Antibody variants against the trigger factor PPIase domain

The starting design is an antibody Fv that sits across the strands and adjoining loops of its target, the FKBP-type PPIase domain of Beutenbergia cavernae trigger factor. All structures and binding effects here are computed, not measured.

Target: GDYVVIDMTATIDGEEVDTVSGVSYEIGSGNMLDGLDEALVGLAADETATFSAPLAGGDRAGEAADVSVTVTAVKVQELP

Starting design, numbered sequentially along each chain: VH: EVQLVESGGGLVQPGRSLRLSCTASGFTFSDYWMDWVRQAPGKGLEWVAEIMSEASFYHTEYAESVKGRFTISRDDSKSIVYLQMNSLRTEDTALYYCTRAQSSNPDGFFGSRMDVWGKGTTVTVSS VL: DIQMTQSPSSVSASVGDRVTITCRASQSISNYLNWYQQKPGKAPKLLIYKADELESGVPSRFSGSGSGTDFTLTISSLQPEDFASYFCQQGLYGPYTFGGGTKVEME

Predicted starting complex, target first:
Amino acid sequence: GDYVVIDMTATIDGEEVDTVSGVSYEIGSGNMLDGLDEALVGLAADETATFSAPLAGGDRAGEAADVSVTVTAVKVQELP
Amino acid sequence: EVQLVESGGGLVQPGRSLRLSCTASGFTFSDYWMDWVRQAPGKGLEWVAEIMSEASFYHTEYAESVKGRFTISRDDSKSIVYLQMNSLRTEDTALYYCTRAQSSNPDGFFGSRMDVWGKGTTVTVSS
Amino acid sequence: DIQMTQSPSSVSASVGDRVTITCRASQSISNYLNWYQQKPGKAPKLLIYKADELESGVPSRFSGSGSGTDFTLTISSLQPEDFASYFCQQGLYGPYTFGGGTKVEME
């Protein structure tokens, strides 16, 4: 368990559909999006990766979105 | 109208198993996430498990207190979500609510909110 | 797991009072905080999601605020039907932990 602080933006056809910022996330936890842990492999602070994930719910559930994830900080921490 | 109806609760001895069911109606079940939330007598709410929709490949999440013992599943053709509870302990005693969940933004991606709740089914684990 | 600390555990109030309930997350959850109301013997009902968005049909006397770790639910003028328990919940990612609850009861 290492932690990162990340920002994520989801877009469909170039249009932003959702965003989140300043999230503390444990790498390898699988607690957020499928594909996120793989996208974070090898990413350093201020680096960005993109992956595809289906929308979670609502009228557009299942549509693929492009998710951009940027690491804003890397933390090495013993779990509490 | 949107309804969630839980069933399958009862009195069981520690170490035994029980399967809860929740029948949904009034909405397109396959588009939504489904959760279980429990409430011990006189206590607060404890989230138990979530199963996402087919579009999210039926991804599941569990509270640490139930991992390895409980399994959430769904049958979209019957509009039913299940909670298989194995190796039950006295601390599992609670009213178990079935909930409908979706992303925090209606057309968005992140977050979860539980916008419809059933009436619950009672599970009592006692010697 | 993200711990949600809710205060106060109970409050005694009269109709017409302004009631404020706070919720603190052990780490930043951005604005992904939900508030639920539970009347005695009933299932919880979603009031607010994303910290400040009112669920459809919720009266405007309910409002939410906050981002990051500190969040507030406010009832601007308490009505008889608002005597209930209130729970916050982090909704960012699982486990979707709840706060311990706040019971609002008649003075």

In CDR-H3, heavy F109 and F110 cover a largely hydrophobic patch around target L33, while their backbones and heavy N105 hydrogen-bond to target D18. Heavy W33, A55 and D107 meet the target loop from A56 to A61. The light chain lies along target T19 to S24 and reaches target N31 and M32.

The heavy F110Y form is predicted to grip the target less tightly than the start. Phenylalanine nestles among target M8, D18, T19, V20 and L33, whereas the mutant cannot be placed reliably. Burying a hydroxyl among mostly nonpolar side chains is probably costly.

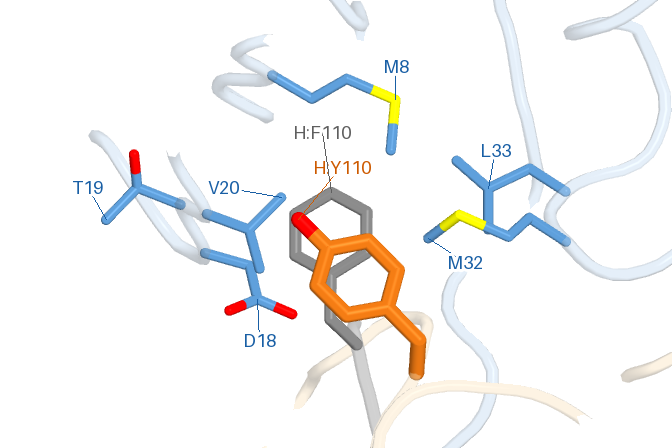
Heavy F110Y, old side chain gray and new orange, with target M8, V20 and L33 among the residues in blue. These views use one predicted model apiece and draw its polar contacts as dashes; some don't hold up in repeat predictions, and the text doesn't count them.

Carrying heavy S103D, heavy F109L and light Y32F, the binder is expected to attach less firmly. Originally, heavy S103 grazes target A56 and G57, heavy F109 lies in the hydrophobic patch, and light Y32 hydrogen-bonds to the target T19 backbone. With no dependable mutant structure, the cause is unresolved.

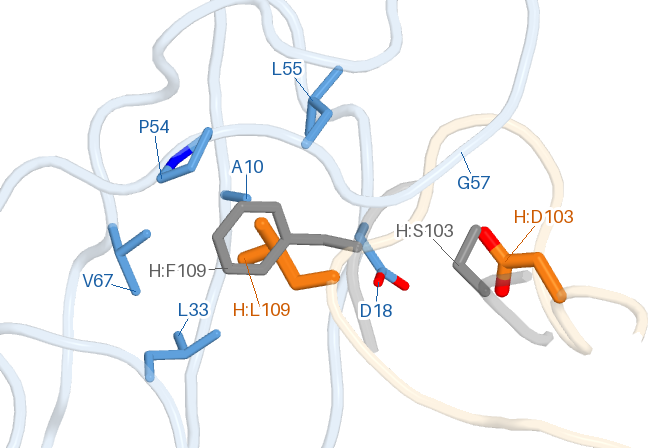
Heavy F109L and S103D with target D18, L33 and G57.

For the heavy F57M mutant, predicted affinity stays about level with the start. Phenylalanine only brushes target D34 and P54, and methionine finds no lasting contact, so little seems at stake here. The edit is not kept.

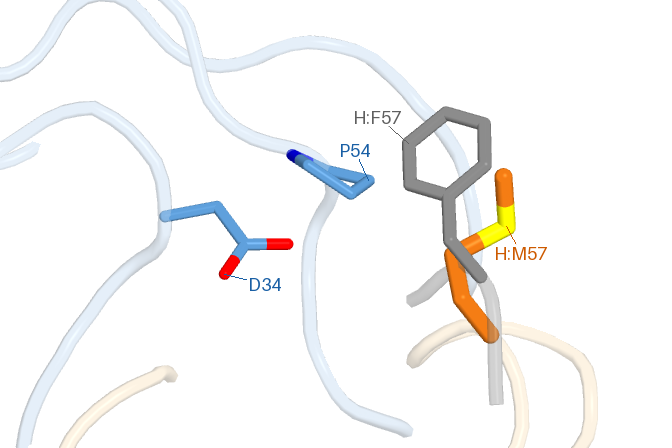
Heavy F57M with target D34 and P54.

Were the binder to take on heavy F110W, the modelled result would be little change in binding. Tryptophan keeps the same neighbours and adds target M32, but the backbone hydrogen bond to target D18 goes. The site apparently has room for a larger ring, suggesting that tyrosine's trouble is its hydroxyl. The start remains the best design so far.

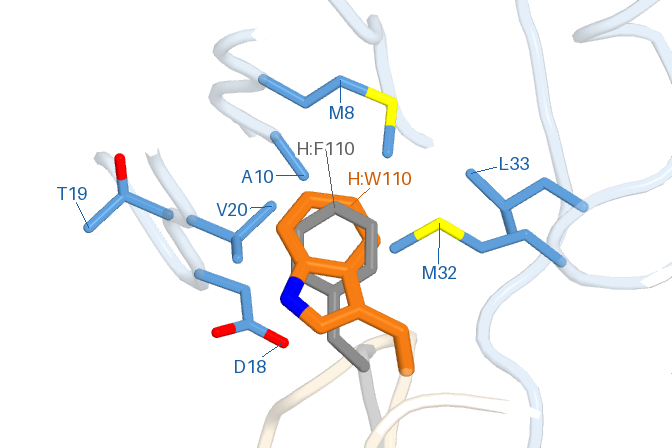
Heavy F110W with target D18, M32 and L33.

Against the start, the mutant with light S30V and Y93M wins on predicted affinity, and both edits carry forward. Light M93 gives up tyrosine's hydrogen bond to the target S24 backbone, keeps target N31 and M32, and adds target Y25. Light V30, like the serine, only skims the strand around target S21. The light G94 backbone gains hydrogen bonds to target N31, while light Y32 loses its bond to target T19. Flexible methionine may let CDR-L3 settle closer, though neither edit is tested alone.

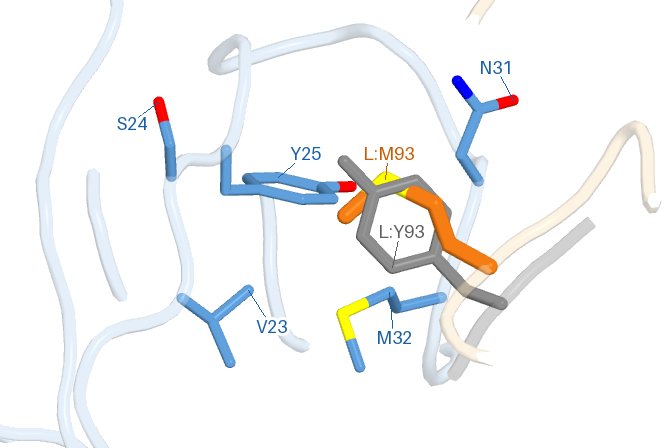
Light Y93M with target S24, Y25, N31 and M32.

When heavy S53L, heavy D107Y and light Q27N are applied, predicted binding persists about unchanged. Heavy 53 trades a faint touch on target A56 for contact with target A61, heavy 107 shifts from target G58 to R60, and light 27 loses its hydrogen bond to target S24. Gains and losses may cancel, and none of the edits is kept.

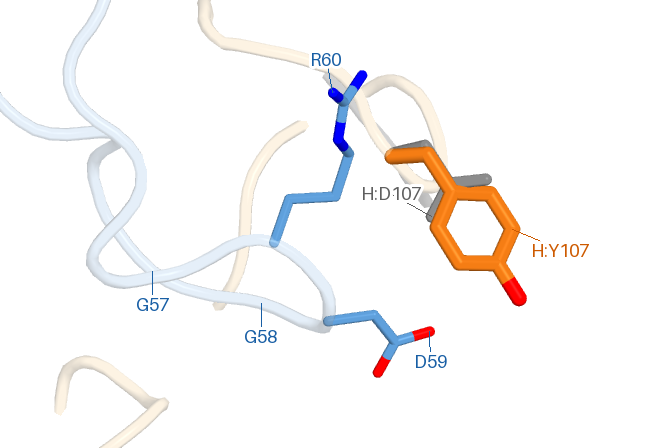
Heavy D107Y with target G57 to R60.

The heavy P106E form is predicted to grip about as tightly as the best design so far. Neither residue holds any contact with the target, which may be why the new charge matters little. Proline stays.

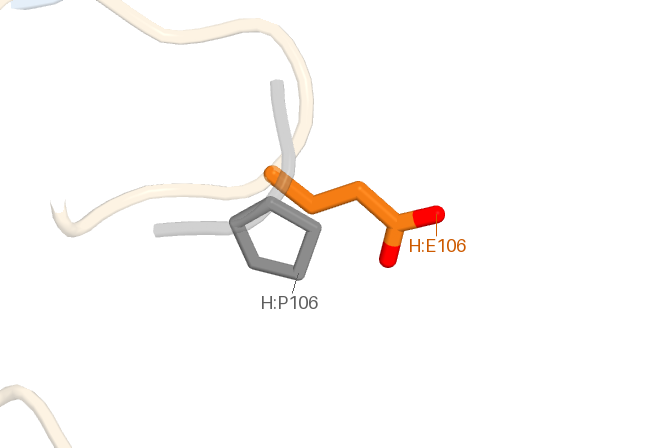
Heavy P106E, with no target residue near enough to draw.

Carrying heavy F109I, the binder is expected to attach far more firmly, and this becomes the best design so far. Isoleucine retains target D18, L33 and A53, along with the backbone hydrogen bond. It releases target A10, L55 and V67 and picks up P54. Heavy F110 now reaches target A10 and V67, so a smaller aliphatic residue may let the pair share the patch more comfortably.

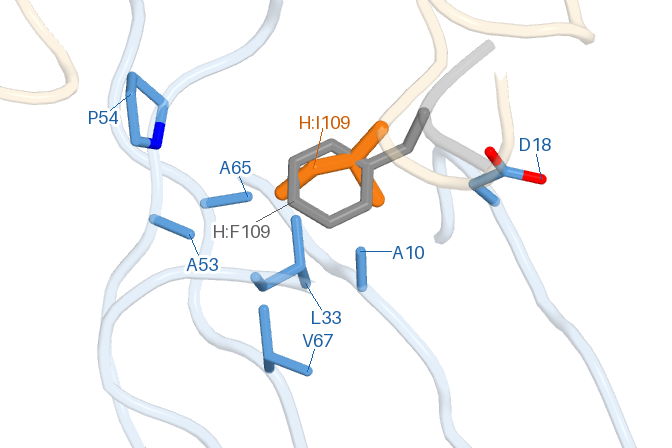
Heavy F109I with target D18, L33, A53 and P54.

For the mutant with heavy S103D, heavy F110Y and light M93Q, predicted affinity falls sharply, and no reliable placement emerges. The edits add charge beside target A56 and polarity where heavy F110 meets the hydrophobic patch and light M93 meets target Y25 and M32. Heavy F110Y is unfavorable alone and probably contributes.

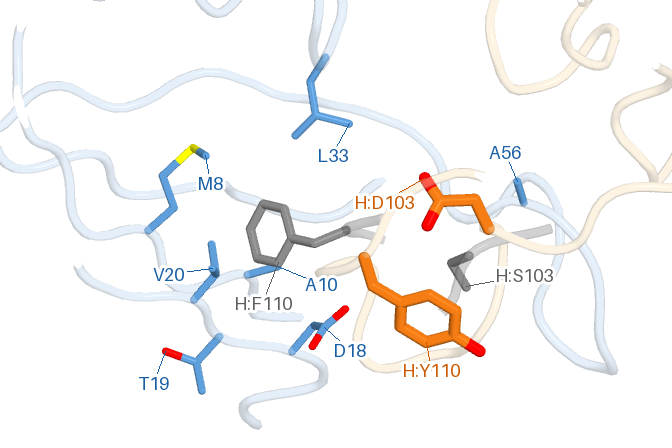
Heavy F110Y and S103D laid onto the earlier design's pose, with target M8, L33 and A56.

Were the binder to take on heavy Y32T, heavy I109L and light L92K, the computed result would be a large loss of binding. The mutant's position is uncertain. Threonine may be too short to replace heavy Y32 against target G57 and G58, and lysine puts a charge where light L92 touches target V23. Leucine preserves the aliphatic character of heavy 109, but its effect cannot be separated.

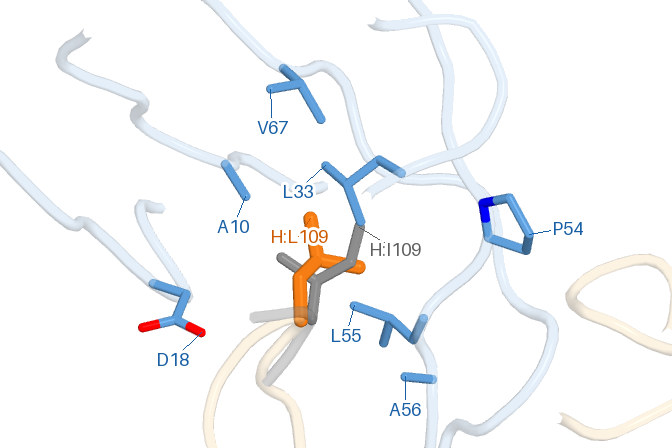
Heavy I109L with target D18, L33 and L55.

Against the best design so far, the mutant with heavy I109G, heavy F110L and light Y32S loses heavily on predicted affinity. All three side chains shrink, at the patch around target L33 and at the light chain's contact with target V20. Lost nonpolar surface is a likely cause, although there is no trustworthy structure to show it.

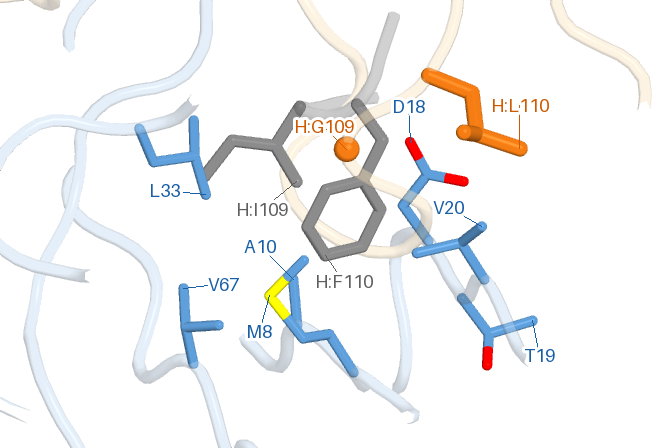
Heavy F110L and I109G laid onto the earlier design's pose, with target A10, V20 and L33.

When heavy D107I and light Y32N are applied, binding is expected to weaken greatly. Heavy D107 lies near the like charge of target D59, but also hydrogen-bonds to its backbone and leans on target R60. An isoleucine side chain cannot hydrogen-bond, and asparagine offers target V20 less surface than light Y32 does. Either could matter, and the new contacts cannot be determined.

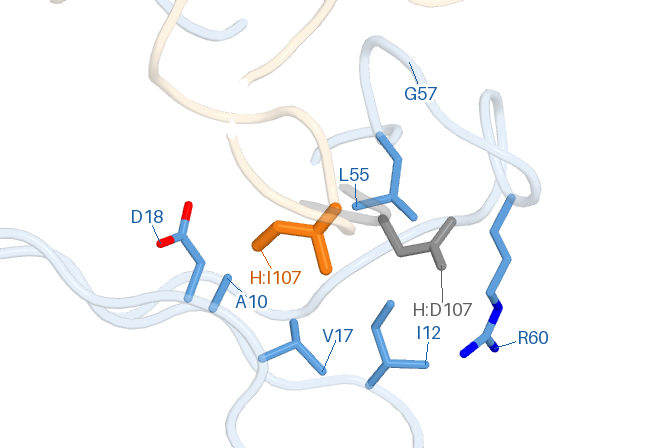
Heavy D107I with target D18, G57 and R60.

The form with heavy Y32Q and D107Y is predicted to grip less tightly. Glutamine loses the contact with target G57 and the hydrogen bond to target G58, and neighbouring heavy D31 loses its backbone bond to target G57. Heavy Y107 rests on target G58 and D59 without aspartate's hydrogen bond. A new backbone bond from heavy G108 to target A56 and contact between heavy I109 and target L55 apparently do not compensate.

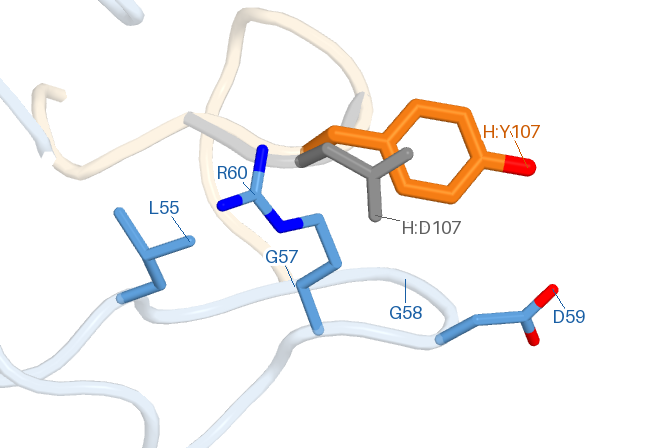
Heavy D107Y with target G58, D59 and R60.

Carrying heavy M52K, heavy I109L and light G94E, the binder is expected to attach more firmly, and all three edits carry forward. Leucine keeps target L33, A53 and the backbone bond to target D18, and exchanges packing against target D18 and P54 for A10 and L55. Heavy 52 has no stable target contact before or after, and light E94 makes the same backbone bonds to target N31 as glycine. Leucine may fit the patch better, but it also appears in two losing mutants and cannot be given the credit alone.

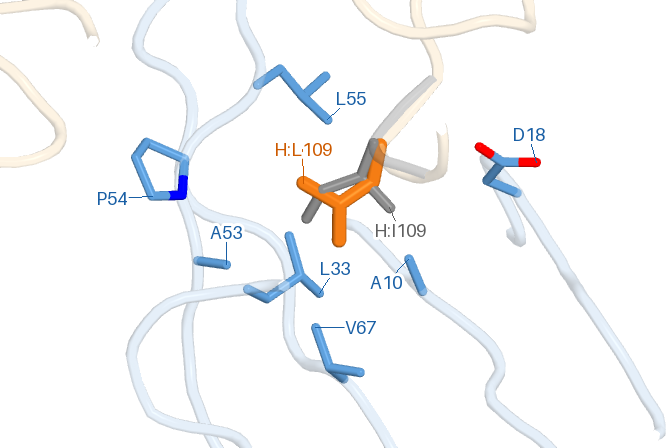
Heavy I109L with target A10, L33, A53 and L55.

For the mutant with heavy F110L and light E94G, predicted affinity falls relative to the best design so far. Leucine holds target D18, V20 and L33 but no longer reaches M8, A10, T19 or V67. Light 94 keeps its backbone bonds, so the missing ring is the likelier cause. The loss comes despite new contacts from heavy H59, heavy E61 and light L92 to target G30, N31 and M32, respectively.

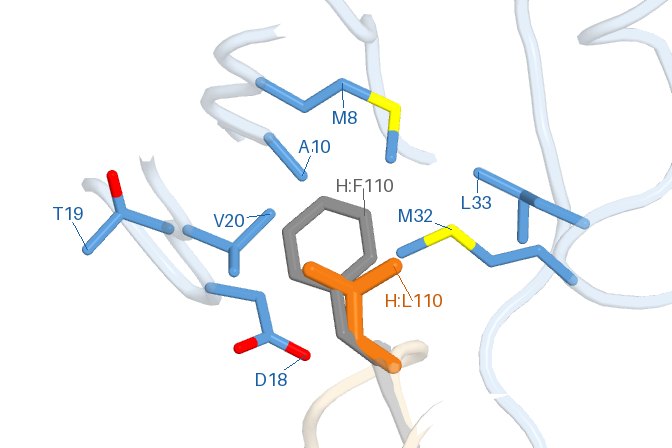
Heavy F110L with target M8, A10, V20 and L33.

Were the binder to take on heavy S56K, the modelled result would be a large loss of binding. Serine sits just within reach of target D34 and P54, while lysine presses against the proline. Heavy L109 and F110 both lose target A10, and heavy Y32 loses its bond to target G58, although CDR-H3 gains contacts at target A56 and G58. The local contacts do not explain so large a drop, but the longer side chain may shift the whole binder.

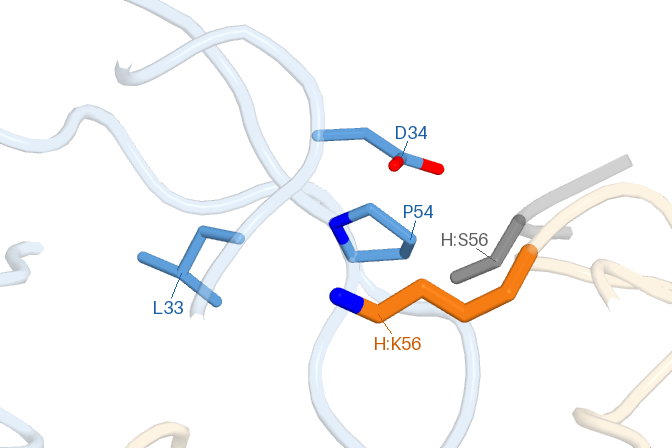
Heavy S56K with target L33, D34 and P54.

The best design overall differs from the start by heavy M52K and F109L and light S30V, Y93M and G94E. It is predicted to bind far better, and its interface is modelled with confidence.

Final design: VH: EVQLVESGGGLVQPGRSLRLSCTASGFTFSDYWMDWVRQAPGKGLEWVAEIKSEASFYHTEYAESVKGRFTISRDDSKSIVYLQMNSLRTEDTALYYCTRAQSSNPDGLFGSRMDVWGKGTTVTVSS VL: DIQMTQSPSSVSASVGDRVTITCRASQSIVNYLNWYQQKPGKAPKLLIYKADELESGVPSRFSGSGSGTDFTLTISSLQPEDFASYFCQQGLMEPYTFGGGTKVEME

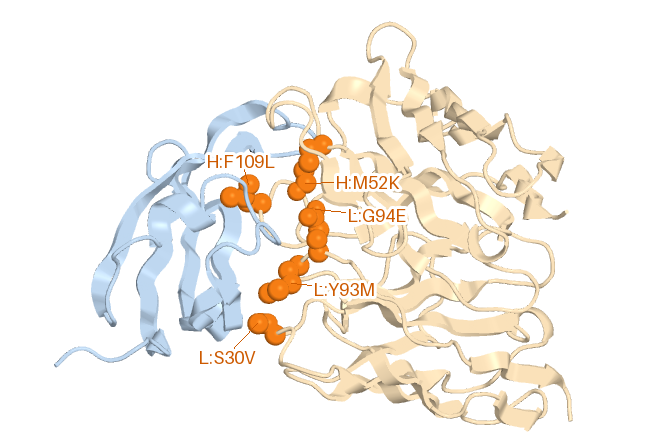
The final complex, target pale blue and binder pale orange, with side chains that differ from the start as orange spheres.

The predictions favor an aliphatic and aromatic pair on the patch around target L33: leucine or isoleucine at heavy 109 and phenylalanine at heavy 110, where tryptophan is tolerated in the starting design. Their backbones and heavy N105 supply hydrogen bonds to target D18. On one flank, the better designs keep heavy Y32, W33 and D107 against the target loop from A56 to A61. On the other, they set light V30, Y32 and L92 on target V20 and V23, light M93 on target N31 and M32, and the light 94 backbone against target N31. The evidence for both flanks comes from contacts and combined edits, so it is less certain.

The predictions disfavor tyrosine at heavy 110, lysine at heavy 56 and, compared with isoleucine, phenylalanine at heavy 109. Shrinking heavy 110 or replacing Y32 on either chain also looks risky, since every mutant that does so loses predicted affinity, though always alongside other edits.